A binder for this site on an ester cyclase faced a mixed chemical problem: it had to cover the nonpolar side chains of several helices while accommodating the charges and exposed backbone groups of the neighbouring loops. Burying a nonpolar group in water is usually favorable, whereas burying a polar one is costly unless it finds a partner.

The target sequence was: MTGSAQTAPSATTTTDAAQARALWAKWNALWNGEIDLSRADEVIADRFTVHGTSLAGRMKTAAIDEIRDRDGLVSWIARTRAALEELHFTDEPGPIVEGDLVAGRYRATAVHRGGTPGATAPIGTPTEHVGMNILRIEDGRFTEYWTVADTLGLLTQLGLITS

The starting design, a minibinder of 91 residues, was: GKKKKVTIDVMALLAEGGKKKPATVKVELELPEDFKDFEFKDPQQDGDIMKVKFGDNTLVVDFPNANPTEEEVKKAVQESMKGFLEFIELF

The two are predicted to dock like this:
């Protein structure tokens, strides 16, 4: 039996691993300020959903769960980078690709330059935190994002809270 | 989103007539409506730093000096809470 020599490649399986890793690299570049946010449409679908976490009983719902499109995500990236100056994410490890999902653990560094109101840490204090990201790819763009981050560690390092 | 107002009591060492005087300062906070109804309790001041417990956390507040005025206490507590709230909305 000849398999059809020219079956169309599956959009979700046979071509996606290298594309998934390339898309993940652009996602990191957007968050790292290495790609201008005006290019977010190369990475992020028009409609885009976020599944964040509330901080341990502080909020009933996570504010980022309100994001429903690319513009919302772009605004969130911009606000995050304004609050955490010199923010830079490095994969530790990742990405891991399985089907239409890409996941990774990151380590992020920043330096407090006054972008977080009320922070009692001195200007120049370095911060470091880790987290996990899972992203769904549809039609060559990210459409859905699950994330957790060590937010309590960040709040502590910035001196907004103590344990 | 919608906001709610909460008044908390903090104990601070105020400047009054060149002397340190402990006093209870009432501070009005503007919180998101879906913020959990934590009790803000056990305020403790050490120099220019005050700590106030809420839930499993302790808010850390910087005063401009170790003996602030009442108004400086209110402003500093409000700014620290605002910074905390703005930060957690990033996550």
């Amino acid at each position: 039996m000849t398999g059809s020599a020219q079956t169309a490649p599956s959009a979700t399986t046979t071509t996606d691993a290298a594309q998934a890793r390339a898309l993940w690299a652009k996602w990191n570049a957007l968050w790292n300020g290495e790609i201008d946010l005006s290019r977010a449409d190369e990475v992020i679908a028009d409609r885009f959903t976020v599944h964040g976490t509330s901080l341990a009983g502080r909020m009933k719902t996570a504010a980022i769960d309100e994001i429903r499109d690319r513009d919302g995500l772009v605004s969130w990236i911009a606000r995050t980078r304004a609050a955490l100056e010199e923010l830079h994410f490095t994969d530790e490890p990742g990405p891991i690709v399985e089907g239409d999902l890409v996941a990774g653990r990151y380590r992020a560094t920043a330096v407090h330059r006054g972008g977080t109101p009320g922070a009692t840490a001195p200007i120049g204090t370095p911060t470091e935190h880790v987290g996990m990201n899972i992203l769904r790819i549809e039609d060559g763009r990210f459409t859905e994002y699950w994330t957790v981050a060590d937010t309590l560690g960040l709040l502590t390092q910035l001196g907004l809270i103590t344990s | 989103g919608k906001k709610k107002k909460v008044t908390i009591d903090v104990m601070a060492l105020l400047a009054e007539g060149g002397k340190k005087k402990p006093a209870t300062v009432k501070v009005e906070l503007e919180l998101p409506e879906d913020f959990k109804d934590f009790e803000f309790k056990d305020p403790q001041q050490d120099g220019d730093i005050m700590k106030v417990k809420f839930g499993d956390n302790t808010l850390v507040v910087d005063f401009p000096n170790a003996n602030p005025t009442e108004e400086e206490v209110k402003k500093a507590v409000q700014e620290s809470m605002k910074g905390f709230l703005e930060f957690i909305e990033l996550f």

All structures and outcomes here came from a predictive model rather than from measurement, and real binding may differ. Each candidate carried one edit to the binder and was compared with the running best, initially the starting design.

The first candidate carried F87Y. In the binder's helix, Phe87 lay among the target's Leu84, Thr116, Thr151, Leu154, Leu155, Leu158 and Leu160. The edit was predicted to be deleterious, and the binder could no longer be placed reliably. The added hydroxyl was probably costly to bury among so many leucines.

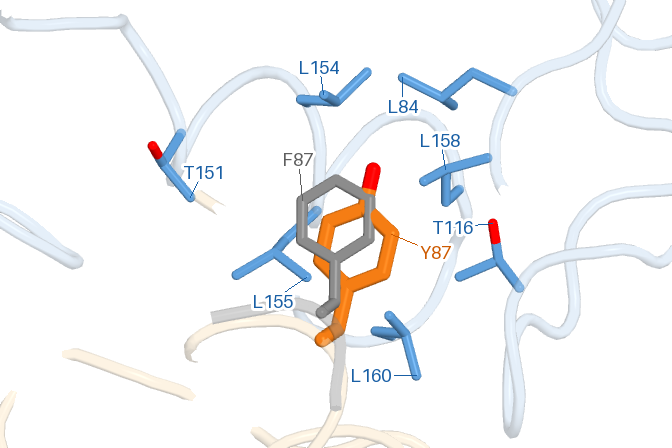
F87Y beside target Leu84, Leu154, Leu155 and Leu158, with the old side chain gray, the new one orange and target residues blue. Here and below, any dashes link polar atoms that lie close in one sampled model; some don't hold up in repeat predictions, and the text doesn't count them.

G83M gave a side chain to the helix residue Gly83, which only grazed target Pro117 and Leu160. The modelled interface deteriorated sharply. No dependable arrangement emerged, perhaps because the helix passed too close to the target to leave room for methionine.

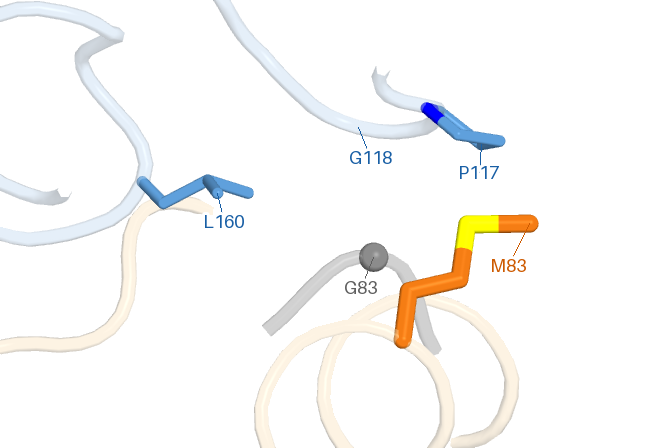
G83M with target Pro117, Gly118 and Leu160.

F91L altered the binder's C-terminal residue, whose ring rested against target Ala149, Thr151 and Leu154. By the model, this candidate was less likely to bind. Its placement was uncertain, but leucine may have been too small to fill the ring's space.

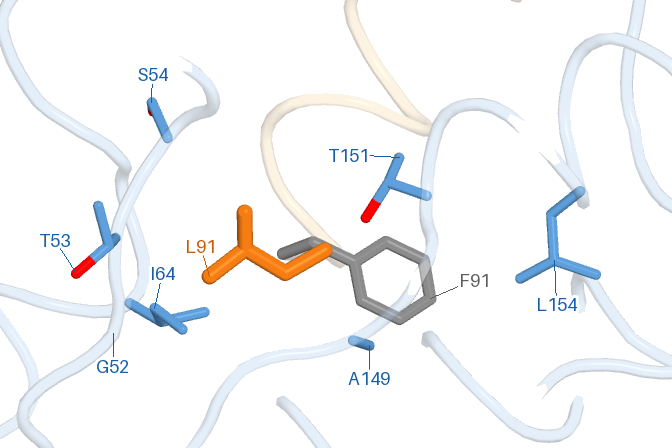
F91L near target Thr53, Ala149, Thr151 and Leu154.

In a binder loop, K36L replaced a lysine that touched target Arg58 and shared a backbone hydrogen bond with it. The edit was predicted to be neutral and was not kept. Leucine preserved both interactions and also met target Gly57, suggesting that the backbone mattered more here than the charge.

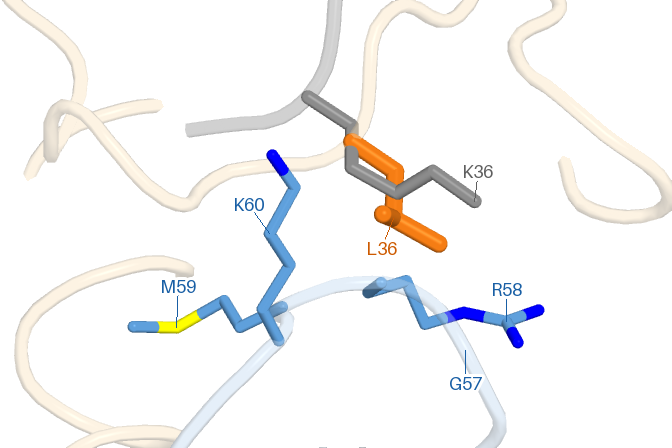
K36L beside the target loop from Gly57 to Lys60.

D62Y put an aromatic ring on a binder strand where Asp62 had contacted target Thr120. This was predicted to diminish binding. With no reliable bound structure, contacts could not explain the result, although a bulky, rigid ring may have fitted poorly.

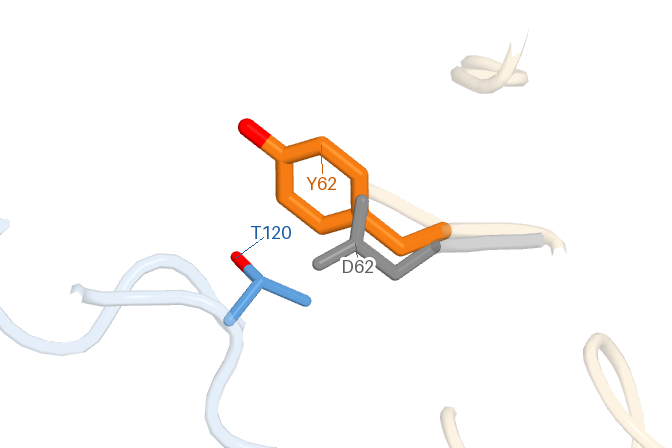
D62Y with target Thr120.

L90D changed a helix residue that leaned on target Arg79 and Thr80 and hydrogen-bonded through its backbone to Trp76. The edit was predicted to be tolerated, leaving the running best unchanged. Aspartate retained that bond, touched Trp76 and formed a salt bridge with Arg79. Amid other contact shifts, the charge pairing plausibly offset the lost nonpolar surface.

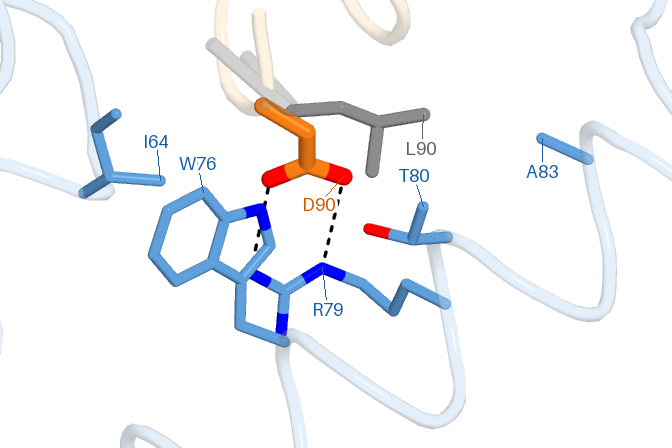
L90D near target Trp76, Arg79 and Thr80.

V60A shortened a strand residue that lay against target Leu160, Ile161 and Thr162, its backbone hydrogen-bonded to that of Leu160. The modelled interface deteriorated, and the binder's position became unclear. Alanine offers less surface and favors strands less than valine, either of which could have undermined the pairing.

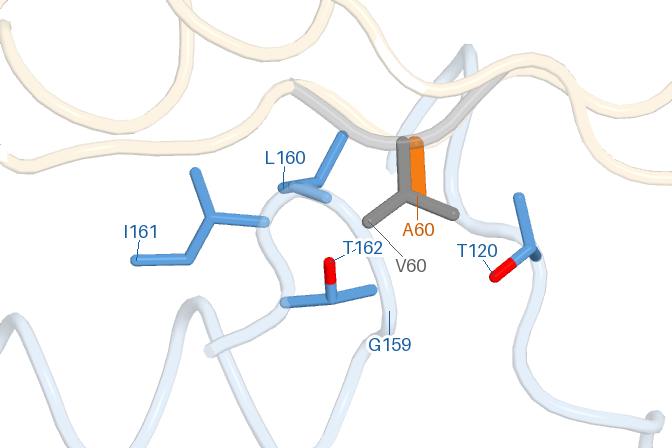
V60A beside target Leu160, Ile161 and Thr162.

On the same strand, N57L removed an amide that hydrogen-bonded to target Arg58. The edit was predicted to boost binding greatly, and this candidate became the running best. Leu57 reached target Leu152; elsewhere, binder Phe84 met target Leu55, and binder Phe91 gained a backbone hydrogen bond with target Thr53. The nonpolar contact and accompanying adjustments apparently outweighed the original bond.

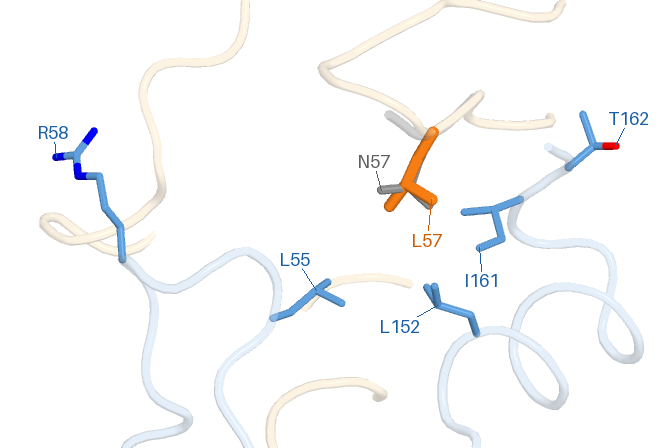
N57L among target Leu55, Arg58, Leu152 and Ile161.

With Leu57 in place, D62K reversed the charge of binder Asp62, next to target Thr120. The modelled interface improved, and the edit was carried forward. Lysine touched the same threonine, so the contacts left the gain unexplained. Its positive charge or flexibility, both absent from tyrosine, may have helped.

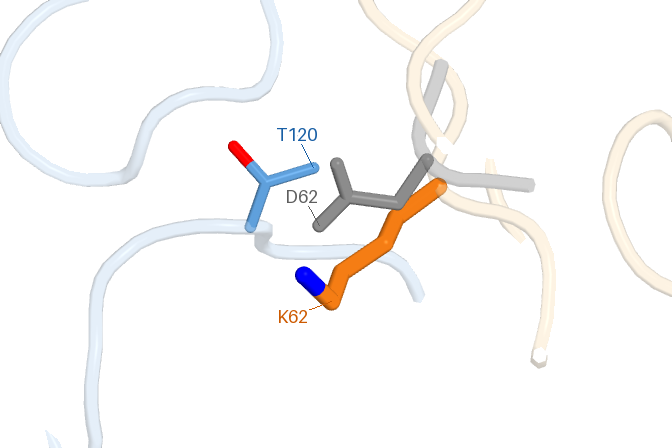
D62K with target Thr120.

F84Q exchanged a ring in the binder's helix, in contact with target Leu155 and Ile161, for an amide. The change was predicted to be damaging. Glutamine kept Leu155 but lost Ile161, while binder Phe87 drew away from target Thr151. Despite new loop contacts elsewhere, a polar group seemed a poor cover for this greasy patch.

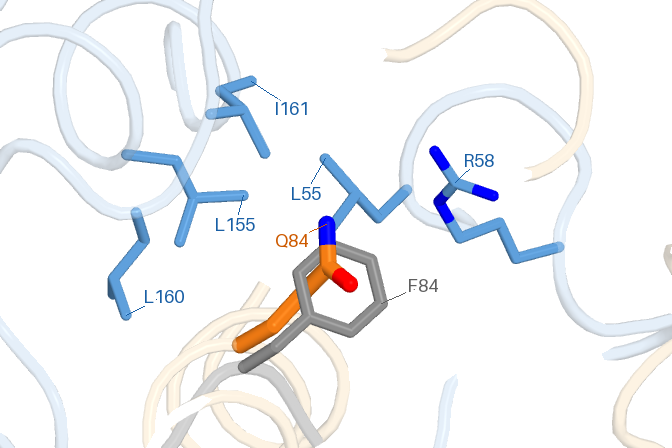
F84Q near target Leu55, Leu155 and Ile161.

E79S trimmed a helix glutamate that only brushed target Pro117 and Gly118. Predicted binding was essentially unchanged, and the edit was set aside. Serine stayed just as marginal, as might be expected at the rim of an interface.

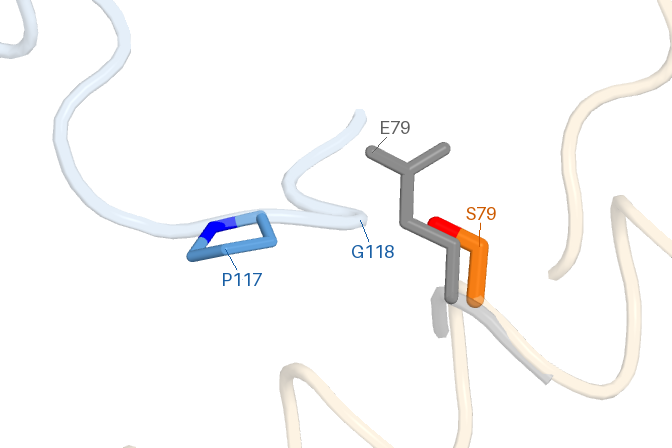
E79S with target Pro117 and Gly118.

V60F enlarged the strand valine facing target Leu160, Ile161 and Thr162. By the model, the candidate was far less likely to bind. The backbone bond to Leu160 survived, but close packing remained only with Thr162. The ring was probably too large to settle where valine had fitted.

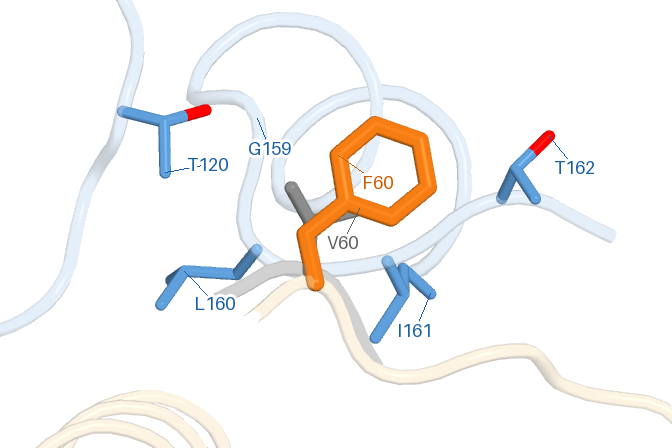
V60F beside target Leu160, Ile161 and Thr162.

F35H changed a binder loop residue that rested on target Leu55 and Met59. The edit was predicted to be deleterious. Histidine held on to Met59 alone, and its smaller, more polar ring was presumably a poorer match for these nonpolar side chains.

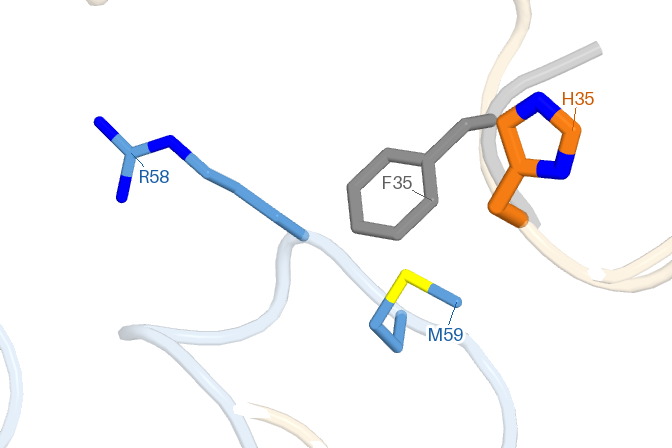
F35H near target Arg58 and Met59, with the old binder laid onto the new pose.

F87I returned to the helix phenylalanine, which now contacted target Leu84, Thr151, Leu154, Leu155 and Leu158. The edit was predicted to be advantageous and joined the running best. Isoleucine kept Leu154, Leu155 and Leu158, gave up the others and gained target Thr116. Farther away, binder Asp34 adjusted its hold on target Lys60 and gained a hydrogen bond to Thr61. Taken with F87Y, this suggested that the position needed nonpolar character but no ring, and that a compact side chain may have eased the overall fit.

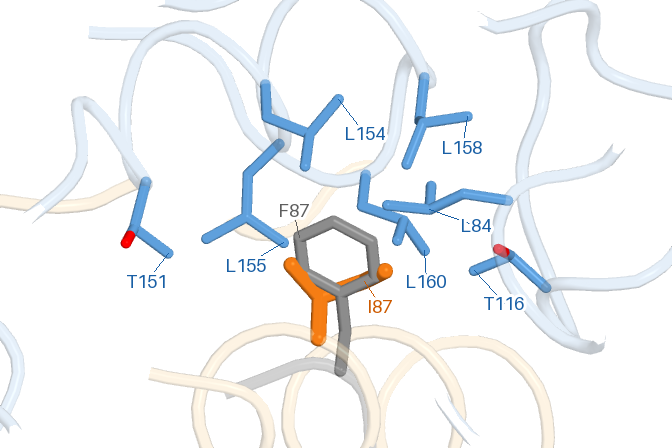
F87I among target Thr116, Leu154, Leu155 and Leu158.

K51H replaced a strand lysine lying against target Thr162. The modelled interface held steady, so lysine stayed. Histidine scarcely reached the threonine, implying that this contact contributed little.

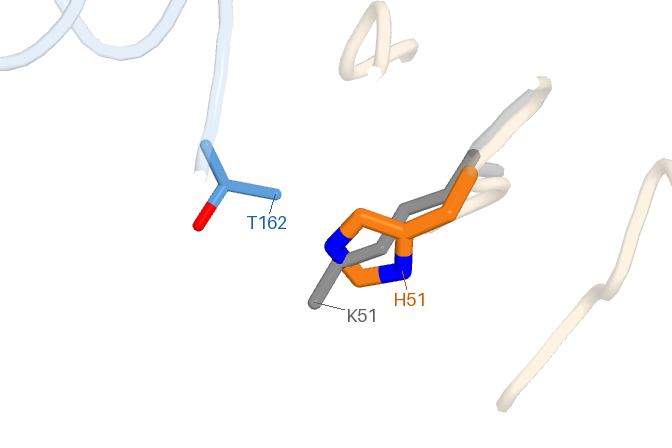
K51H with target Thr162.

D34E lengthened the loop aspartate that hydrogen-bonded to target Lys60 and Thr61. The edit was predicted to be neutral and was not adopted. Glutamate traded those bonds for contact with target Met59, and binder Lys36 lost its bonds to target Gly57 and Arg58. The contacts did not explain why these losses cost so little.

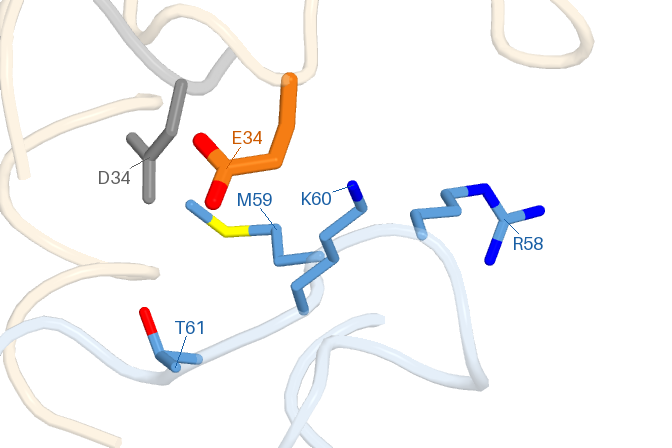
D34E beside the target loop from Arg58 to Thr61.

K36R altered the loop lysine, by now touching and hydrogen-bonding to target Gly57 and Arg58. The model found this candidate about as likely to bind, and the running best stood. Arginine reproduced the contacts, consistent with the earlier hint that this position accepted varied side chains.

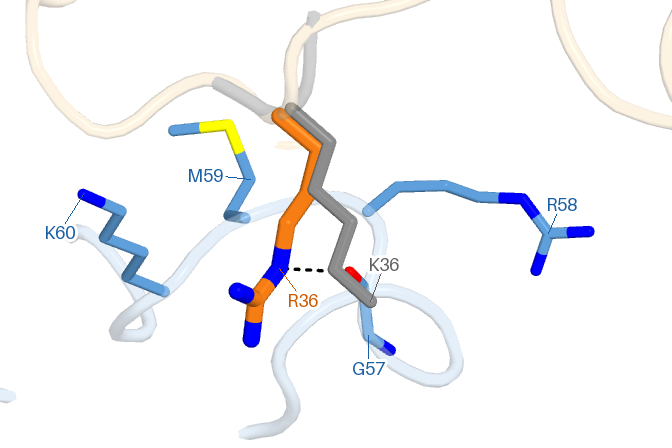
K36R with target Gly57, Arg58, Met59 and Lys60.

V60L added a carbon to the strand valine beside target Leu160, Ile161 and Thr162. It was predicted to be tolerated but was not retained. Leucine preserved those contacts and the backbone bond, and also reached target Gly159. A medium aliphatic side chain thus seemed to fit where alanine was too small and phenylalanine too large.

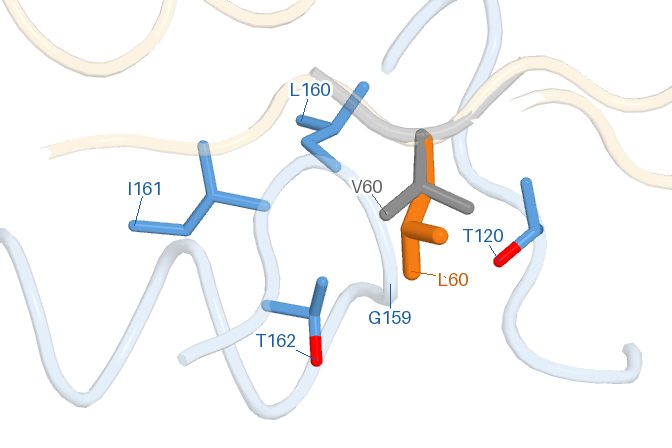
V60L beside the target segment from Gly159 to Thr162.

The best design overall combined N57L, D62K and F87I and was, by the model, far more likely to bind than the start, with a confidently predicted interface.

Its sequence was: GKKKKVTIDVMALLAEGGKKKPATVKVELELPEDFKDFEFKDPQQDGDIMKVKFGDLTLVVKFPNANPTEEEVKKAVQESMKGFLEIIELF

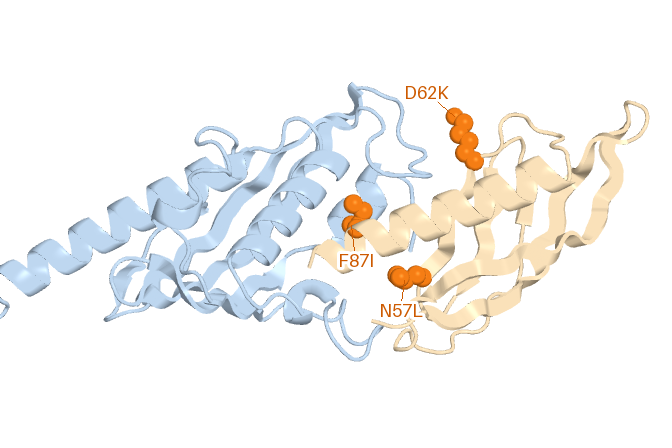
The whole final complex, with the target pale blue, the binder pale orange and side chains that differ from the start as orange spheres.

For this target, the predictions favored nonpolar coverage of its helix from Thr151 to Leu158, supplied by leucine at binder position 57, isoleucine at 87 and phenylalanine at 84 and 91. Binder Phe35 was preferred beside target Met59. The binder strand pairing with the backbone of target Leu160 and Thr162 did best with valine or leucine at 60 and lysine at 62, while binder positions 34, 36, 51, 79 and 90 tolerated the substitutions tried. The predictions argued against polar groups at binder positions 35, 84 and 87, a smaller residue at 91, either extreme of size at 60, tyrosine at 62, and a long side chain in place of Gly83.